# Mutating a nanobody against a RelE/ParE family toxin

The starting design is a 122-residue nanobody modelled against the helices of a type II toxin-antitoxin RelE/ParE family toxin from unclassified Bacteroidota.

Target: MVNSRIVKVKRQFDEQGREIVAYIRQKSEQNSQKFIYEVDKVTDQIKQTPKAFPQELNLPSKYNWYRFAIVMKSWKIVFKVTDKYLVFLSIVYAGRHPREVVKLRTSDYS

Starting nanobody: QVQLVESGGGSAQPGGSLRLSCAVSGSIFSNASAGWFRQAPGKQRELVARISSDGSTINYADSVKGRFTISRDNGWNTVYLQSNSLKPEDSAVYYCNVELRSAALKITVNYWGQGTQVTVSS

A model of the two together, with the target as the first chain:
Amino acid sequence: MVNSRIVKVKRQFDEQGREIVAYIRQKSEQNSQKFIYEVDKVTDQIKQTPKAFPQELNLPSKYNWYRFAIVMKSWKIVFKVTDKYLVFLSIVYAGRHPREVVKLRTSDYS
Amino acid sequence: QVQLVESGGGSAQPGGSLRLSCAVSGSIFSNASAGWFRQAPGKQRELVARISSDGSTINYADSVKGRFTISRDNGWNTVYLQSNSLKPEDSAVYYCNVELRSAALKITVNYWGQGTQVTVSS
Repeated sequence: MVNSRIVKVKRQFDEQGREIVAYIRQKSEQNSQKFIYEVDKVTDQIKQTPKAFPQELNLPSKYNWYRFAIVMKSWKIVFKVTDKYLVFLSIVYAGRHPREVVKLRTSDYS
Repeated sequence: QVQLVESGGGSAQPGGSLRLSCAVSGSIFSNASAGWFRQAPGKQRELVARISSDGSTINYADSVKGRFTISRDNGWNTVYLQSNSLKPEDSAVYYCNVELRSAALKITVNYWGQGTQVTVSS
């Protein structure tokens, strides 16, 4: 499917994802491999139909810029979608405190 | 553990054919791209062919286009290389490869077989 948006990946996104891979690997090499695959699959789905994903309620906007996806029940991808850009902001444990999610708006500008 | 076992190598005459097979253990195969590389003595390992996890994207080295065909069977965790119209310059050790990748995480993990010799006599 054609993706007309410019895709950006924030440095913290891939750093957080690699930390999760390392965390999972300590318990199961197989599950760490599945996580790598599932993130690639979900990020491709986000690229194809980003507006099909739910709004991130802790980052409200009038134009529904901030959205999220869940990976393997436990991990949350937070991303921003505008007419021109698709930006992967963060991937973290889904139960993370809302204050940490709110901080993503500030790091988005950096 | 991911193990890759190549078979089907051996000797062939110029113009002949060989079918290489690579059996991949573990659940990773259906989620990963697969490919064949080759290395002749004193040369760098080079890509021969690669096939995406669902089979929808295939790439060949220019030197083998029209002569070699890559395919995969995700039900049997196997990738194949049908090598037709063989030439002496195709002689090399052929290595099976499986690649697990996430572009967004900037992760690439490669798994390699131990190789199978292909020798095309002149």

The binder's CDR3 loop covers a hydrophobic patch around target Phe13, Ile36 and Val39, while CDR1 meets target Gln30, Gln33 and Tyr37. Numbering is sequential along each chain, not by an antibody scheme. All structures and outcomes here are computed predictions, untested by experiment. Each round mutates the parent, the best binder so far, which stays until a variant improves on it.

## Round 1

What does A104K/V109F do, where Ala104 rests on target Thr43 and Val109 grazes target Ile36?

It is predicted to weaken binding. Lys104 forms a salt bridge with target Asp44, and Phe109 reaches target Val21, Arg25 and Ile36. Repulsion from target Lys47 and lost contacts with target Gln30, Tyr37 and Asp40 may outweigh these gains.

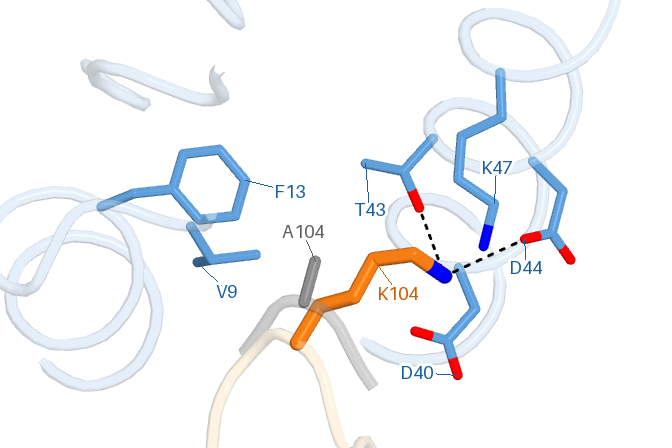
A104K near target Thr43, Asp44 and Lys47, with the old side chain gray, the new orange and target residues blue. Dashes in these pictures mark polar contacts in a single prediction; the text goes by what most predictions agree on, which may be fewer bonds.

## Round 2

Binder Ile107 lies against target Arg18 and Ile36, so how does I107S fare?

The variant is far less likely to bind, by the model, and has no reliable placement. Serine is probably too small and polar to cover this surface.

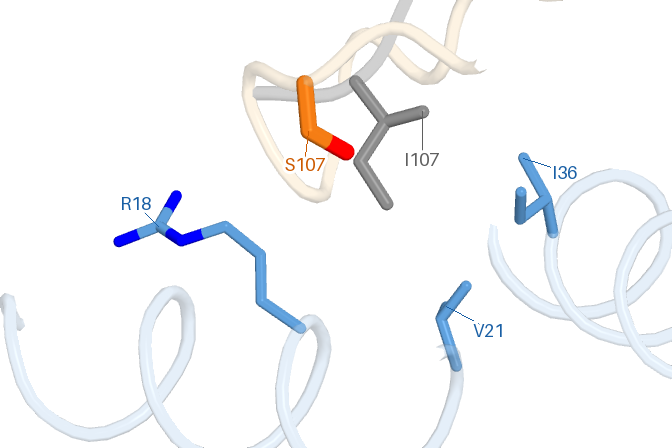
I107S beside target Arg18, Val21 and Ile36.

## Round 3

What about L105N, at a leucine that nestles against target Phe13, Gly17 and Val39 and makes a backbone hydrogen bond to target Arg18?

This is a much poorer predicted binder, with no dependable pose. Asparagine is about leucine's size, but its amide would likely be costly to bury in a nonpolar pocket.

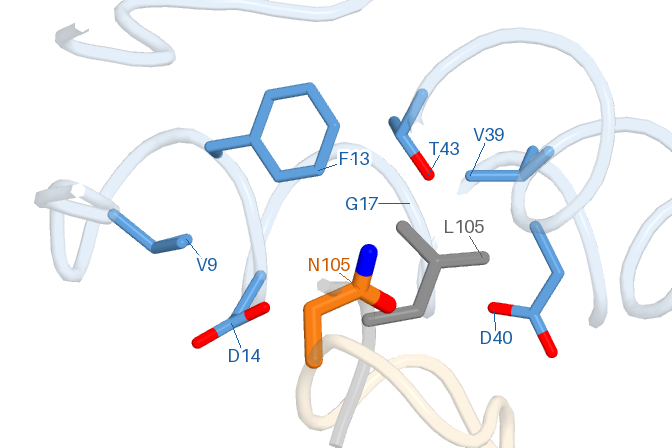
L105N among target Phe13, Gly17 and Val39.

## Round 4

What follows from N31F/L105W, with Asn31 on target Tyr37 and Leu105 in that pocket?

The pair is computed to be strongly unfavorable, leaving the complex uncertain. Tryptophan may overfill the pocket, though neither mutation is tested alone.

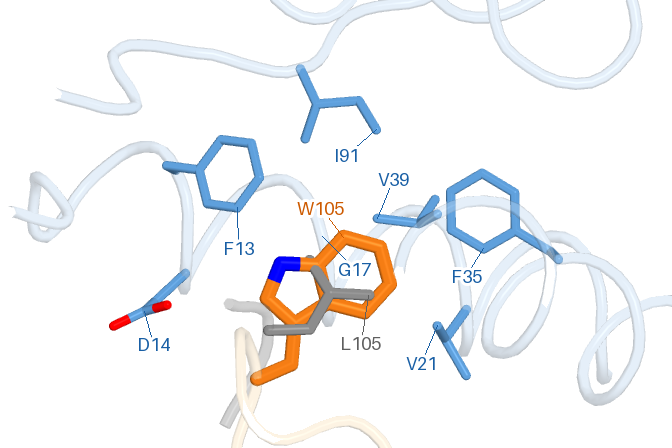
L105W with target Phe13, Gly17, Phe35 and Val39.

## Round 5

How does I28L/R101Y compare, given that Ile28 contacts target Gln33 and Arg101 skims target Ile36 and Asp40?

Predicted binding is much weaker. No clear pose emerges, so contacts cannot show whether the altered branching or the exchange of a charge for a ring is responsible.

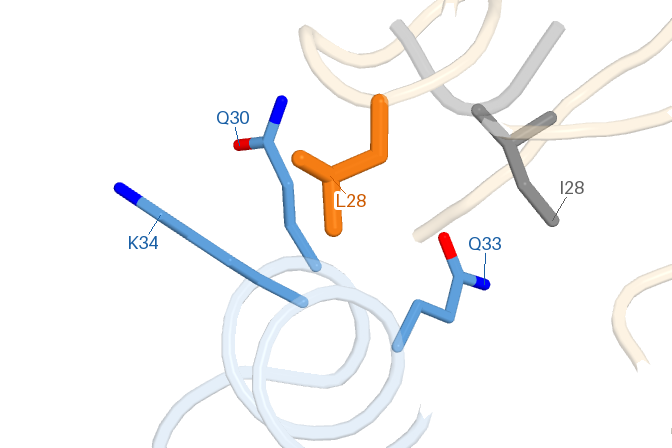
I28L near target Gln30, Gln33 and Lys34.

## Round 6

What happens when I107Y replaces the isoleucine lying on target Arg18 and Ile36?

The result is a poorer predicted binder. Tyr107 keeps both contacts, adds target Val21 and hydrogen bonds to target Arg25. Other contacts form with target Glu29 and Asp40, but binder Leu105 leaves target Phe13, and contacts with target Gln30 and Tyr37 are lost. The ring may shift the binder's seating.

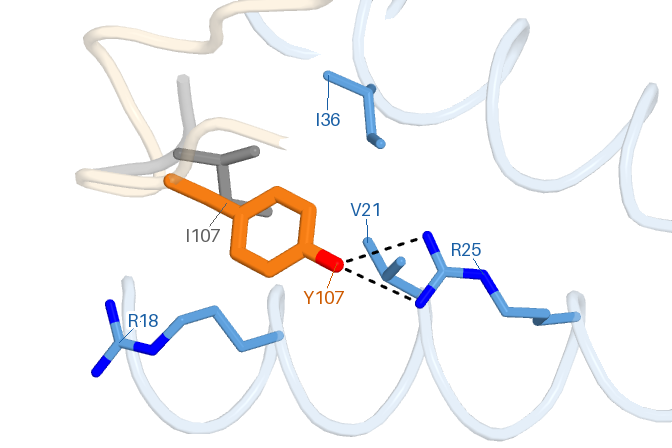
I107Y with target Arg18, Val21, Arg25 and Ile36.

## Round 7

What does A104G do to the alanine resting on target Thr43?

It is predicted to weaken binding greatly, and the binder finds no settled position. Losing the methyl group probably both removes packing and loosens the loop.

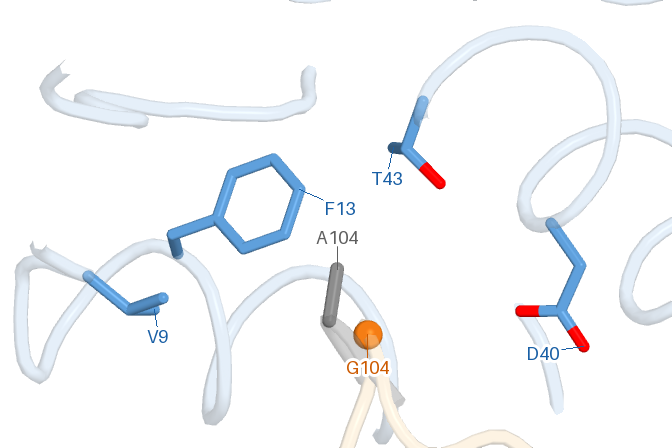
A104G near target Phe13, Asp40 and Thr43.

## Round 8

Binder Glu99 has no consistent contact with the target, so what comes of E99R?

The mutation is computed to be favorable and joins the parent. Arg99 makes no lasting target contact either, so the interface contacts do not explain the gain.

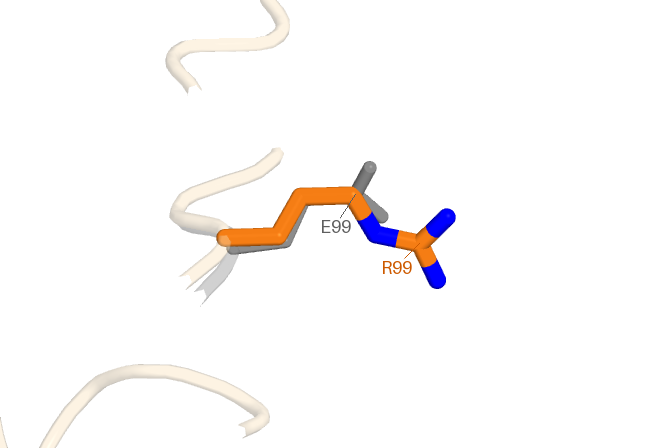
E99R, with no target residue close enough to draw.

## Round 9

How does L105F fare where leucine meets target Phe13, Gly17 and Val39?

By the model, binding is far less likely, with no trustworthy pose. Phenylalanine is also hydrophobic, which suggests that the pocket selects for size and shape too.

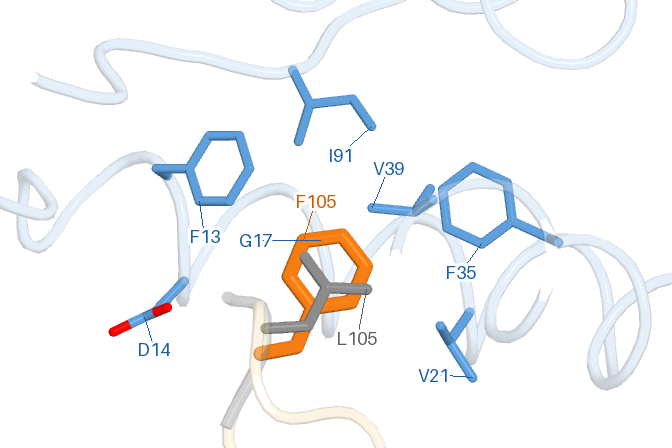
L105F among target Phe13, Gly17, Phe35 and Val39.

## Round 10

What about A104S/L105R, with Ala104 now against target Phe13 and Thr43, and Leu105 in its pocket?

This is a far poorer predicted binder that cannot be placed reliably. Both mutations bring polarity to nonpolar contacts, and burying arginine's charge would probably be expensive.

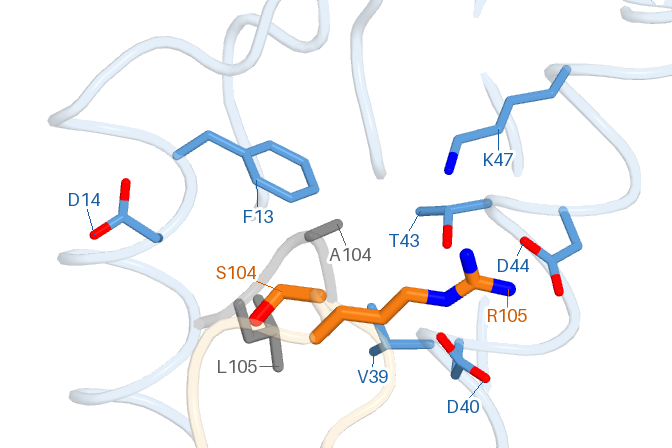
A104S/L105R laid onto the parent's pose, near target Phe13, Val39 and Thr43.

## Round 11

What is the effect of N31I, at the CDR1 asparagine touching target Tyr37?

It is predicted to strengthen binding and is carried forward. Ile31 contacts target Gln33 as well as Tyr37. The broader packing seems to outweigh a lost backbone hydrogen bond from binder Ala103 to target Asp40.

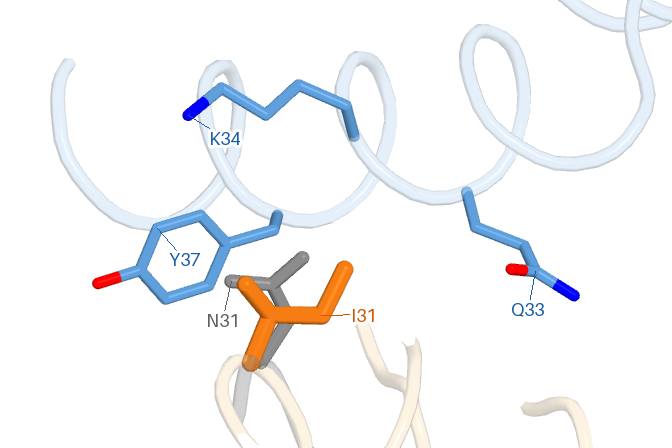
N31I beside target Gln33, Lys34 and Tyr37.

## Round 12

What happens when R99E restores glutamate where arginine has no regular target partner?

Predicted binding is about the same, and the parent keeps Arg99. Glu99 finds no partner either, so arginine's earlier advantage may depend on the rest of the sequence.

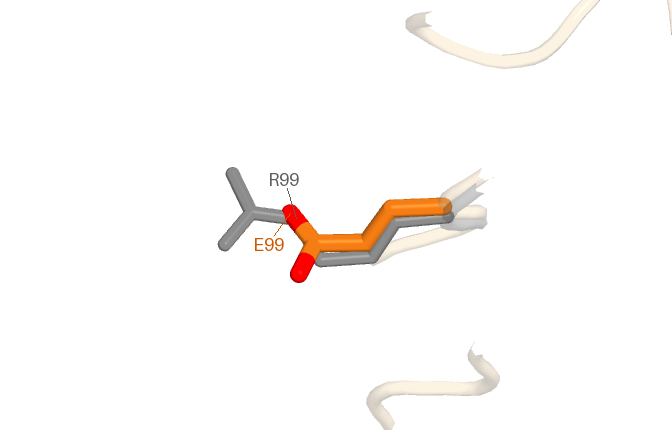
R99E, with no target residue within drawing range.

## Round 13

How does S27Y/L100R fare, when Ser27 hydrogen bonds to target Gln30 and Leu100 lies across target Gln33, Ile36 and Tyr37?

It is computed to be highly unfavorable. Tyr27 trades the hydrogen bond for packing on target Gln33. Arg100 keeps target Tyr37 and forms a salt bridge with target Asp40, but gives up its other partners. The ion pair may not repay the losses at the two sites.

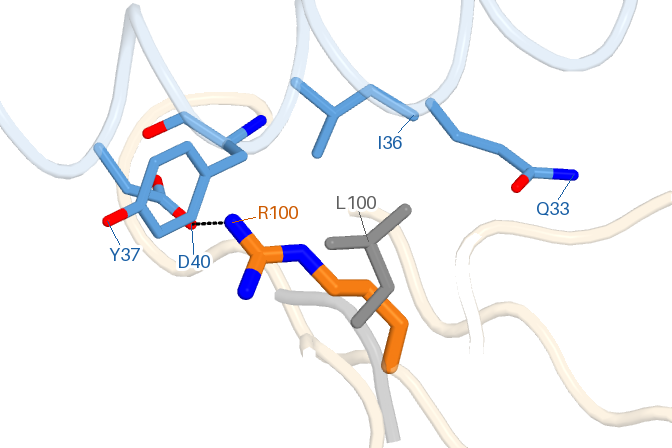
L100R with target Gln33, Ile36, Tyr37 and Asp40.

## Round 14

What does L100F/S102T do, changing that same leucine and a serine that brushes target Ile36, Val39 and Asp40?

The variant is much less likely to bind, by the model, and its pose is unresolved. Extra bulk at either position may crowd the loop against the helix.

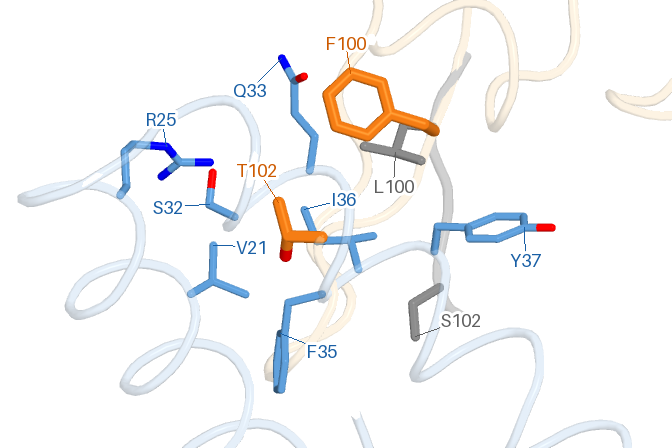
L100F/S102T laid onto the parent's pose, near target Gln33, Ile36 and Tyr37.

## Round 15

What comes of I31Y/S53T, where Ile31 meets target Gln33 and Tyr37, and Ser53 in CDR2 only just reaches that tyrosine?

This is a better predicted binder and becomes the parent. Tyr31 spans target Gln30, Gln33, Lys34 and Tyr37, hydrogen bonding to the first, while Thr53 settles against target Tyr37. Binder Ser27 moves its hydrogen bond to target Gln33, binder Ile28 adds a backbone bond there, and binder Ala103 regains its bond to target Asp40. A broad ring with a polar tip plausibly suits this partly polar helix face, though the credit cannot be divided between the mutations.

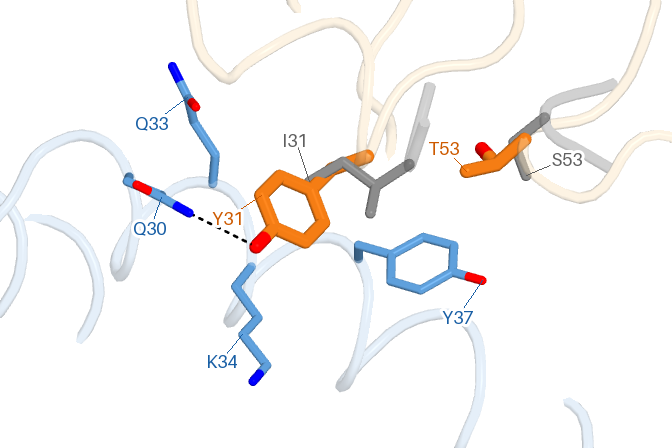
I31Y/S53T beside target Gln30, Gln33, Lys34 and Tyr37.

## Round 16

How does R101S compare, at an arginine in glancing contact with target Ile36 and Asp40?

It is computed to be roughly neutral and is not kept. Ser101 touches the same residues as lightly, although binder Ala103 loses its bond to target Asp40. The long side chain appears to contribute little.

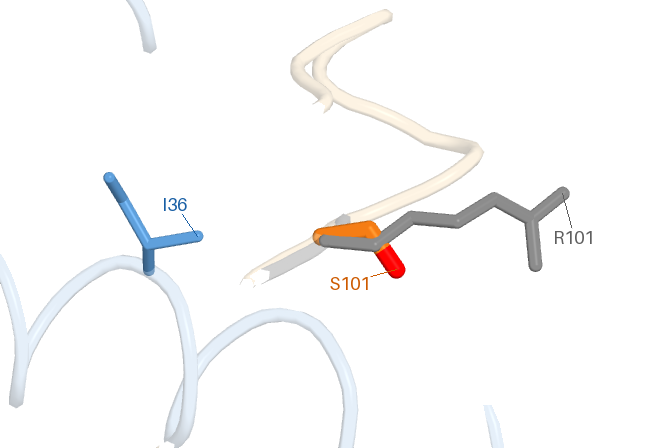
R101S near target Ile36.

## Round 17

What about Y31I/L105Y, with Tyr31 stretching from target Gln30 to Tyr37 and Leu105 in its pocket?

The pair is predicted to weaken binding sharply, with no credible pose. Ile31 is tolerated in an earlier parent, so crowding by Tyr105 is the likelier cause.

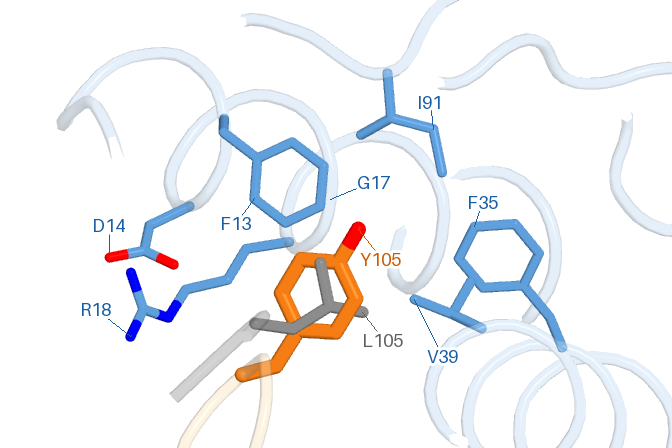
L105Y among target Phe13, Gly17, Phe35 and Val39.

## Round 18

What does L100Y/L105I do, with Leu100 on target Gln33, Ile36 and Tyr37, and Leu105 on target Phe13, Gly17 and Val39?

It gives a much poorer predicted binder. Tyr100 hydrogen bonds to target Asp40 but leaves target Gln33, which also loses its hydrogen bonds with CDR1. Ile105 touches target Asp14 and Gly17 but misses target Phe13 and Val39. Branching closer to the backbone may leave the pocket underfilled, though either mutation could contribute.

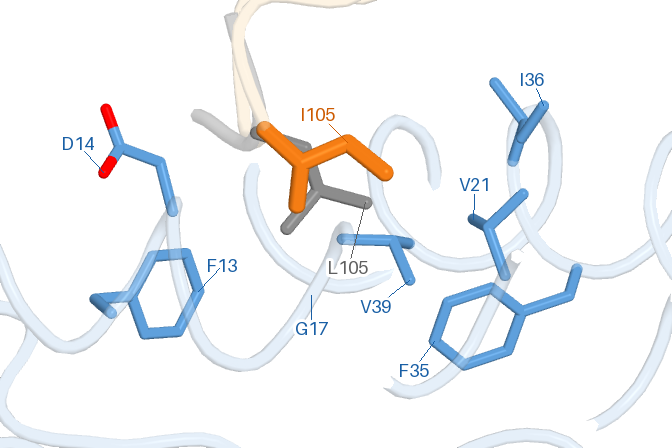
L105I with target Phe13, Asp14, Gly17 and Val39.

## Round 19

How does S102L/K106P fare, when Ser102 now rests on target Asp40 and Lys106 forms a salt bridge with target Asp14?

It is computed to be very unfavorable, and no convincing complex forms. Proline removes the charge and may distort the loop, while leucine may not fit in serine's space.

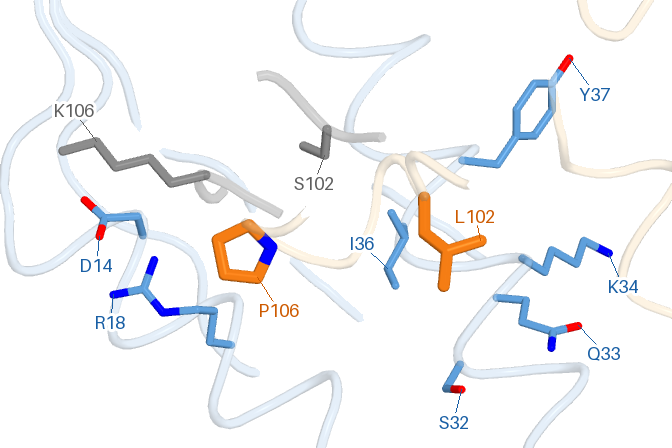
S102L/K106P laid onto the parent's pose, near target Asp14, Arg18 and Ile36.

## The resulting design

The best design comes from round 15 and carries N31Y/S53T/E99R. It is a far better predicted binder than the start, with a confidently modelled interface.

Final nanobody: QVQLVESGGGSAQPGGSLRLSCAVSGSIFSYASAGWFRQAPGKQRELVARISTDGSTINYADSVKGRFTISRDNGWNTVYLQSNSLKPEDSAVYYCNVRLRSAALKITVNYWGQGTQVTVSS

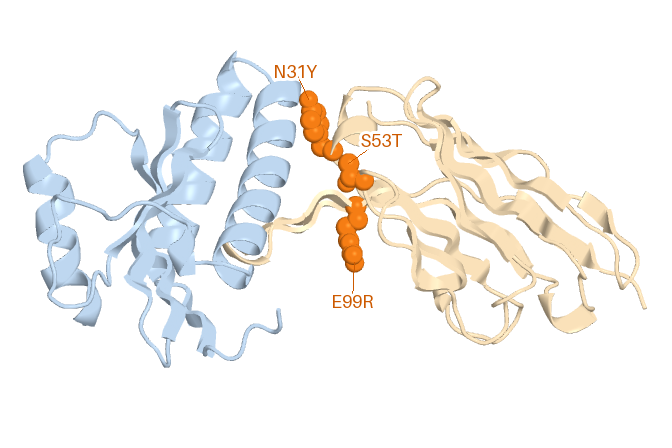
The final complex, with the target pale blue, the binder pale orange and the side chains changed by N31Y/S53T/E99R as orange spheres.

## What does this target want from a binder?

The predictions favor a closely fitted, aliphatic CDR3. Binder Leu105 fills the pocket at target Phe13, Gly17 and Val39, and every variant replacing it fares far worse, whether with a polar, aromatic or differently branched residue. They also favor binder Ile107 on target Arg18 and Ile36, and binder Ala104 on target Thr43. Binder Leu100 across target Gln33, Ile36 and Tyr37, a small binder Ser102, and binder Lys106 opposite target Asp14 look worth keeping, though each changes only alongside another mutation.

The room for predicted gains lies from target Gln30 to Tyr37, where larger packing residues at binder position 31 are favored, best as tyrosine paired with binder Thr53. Support for binder Arg99 is mixed. The predictions argue against glycine at binder position 104, added bulk in the CDR3 contacts, and trading fitted hydrophobic packing for new salt bridges or hydrogen bonds.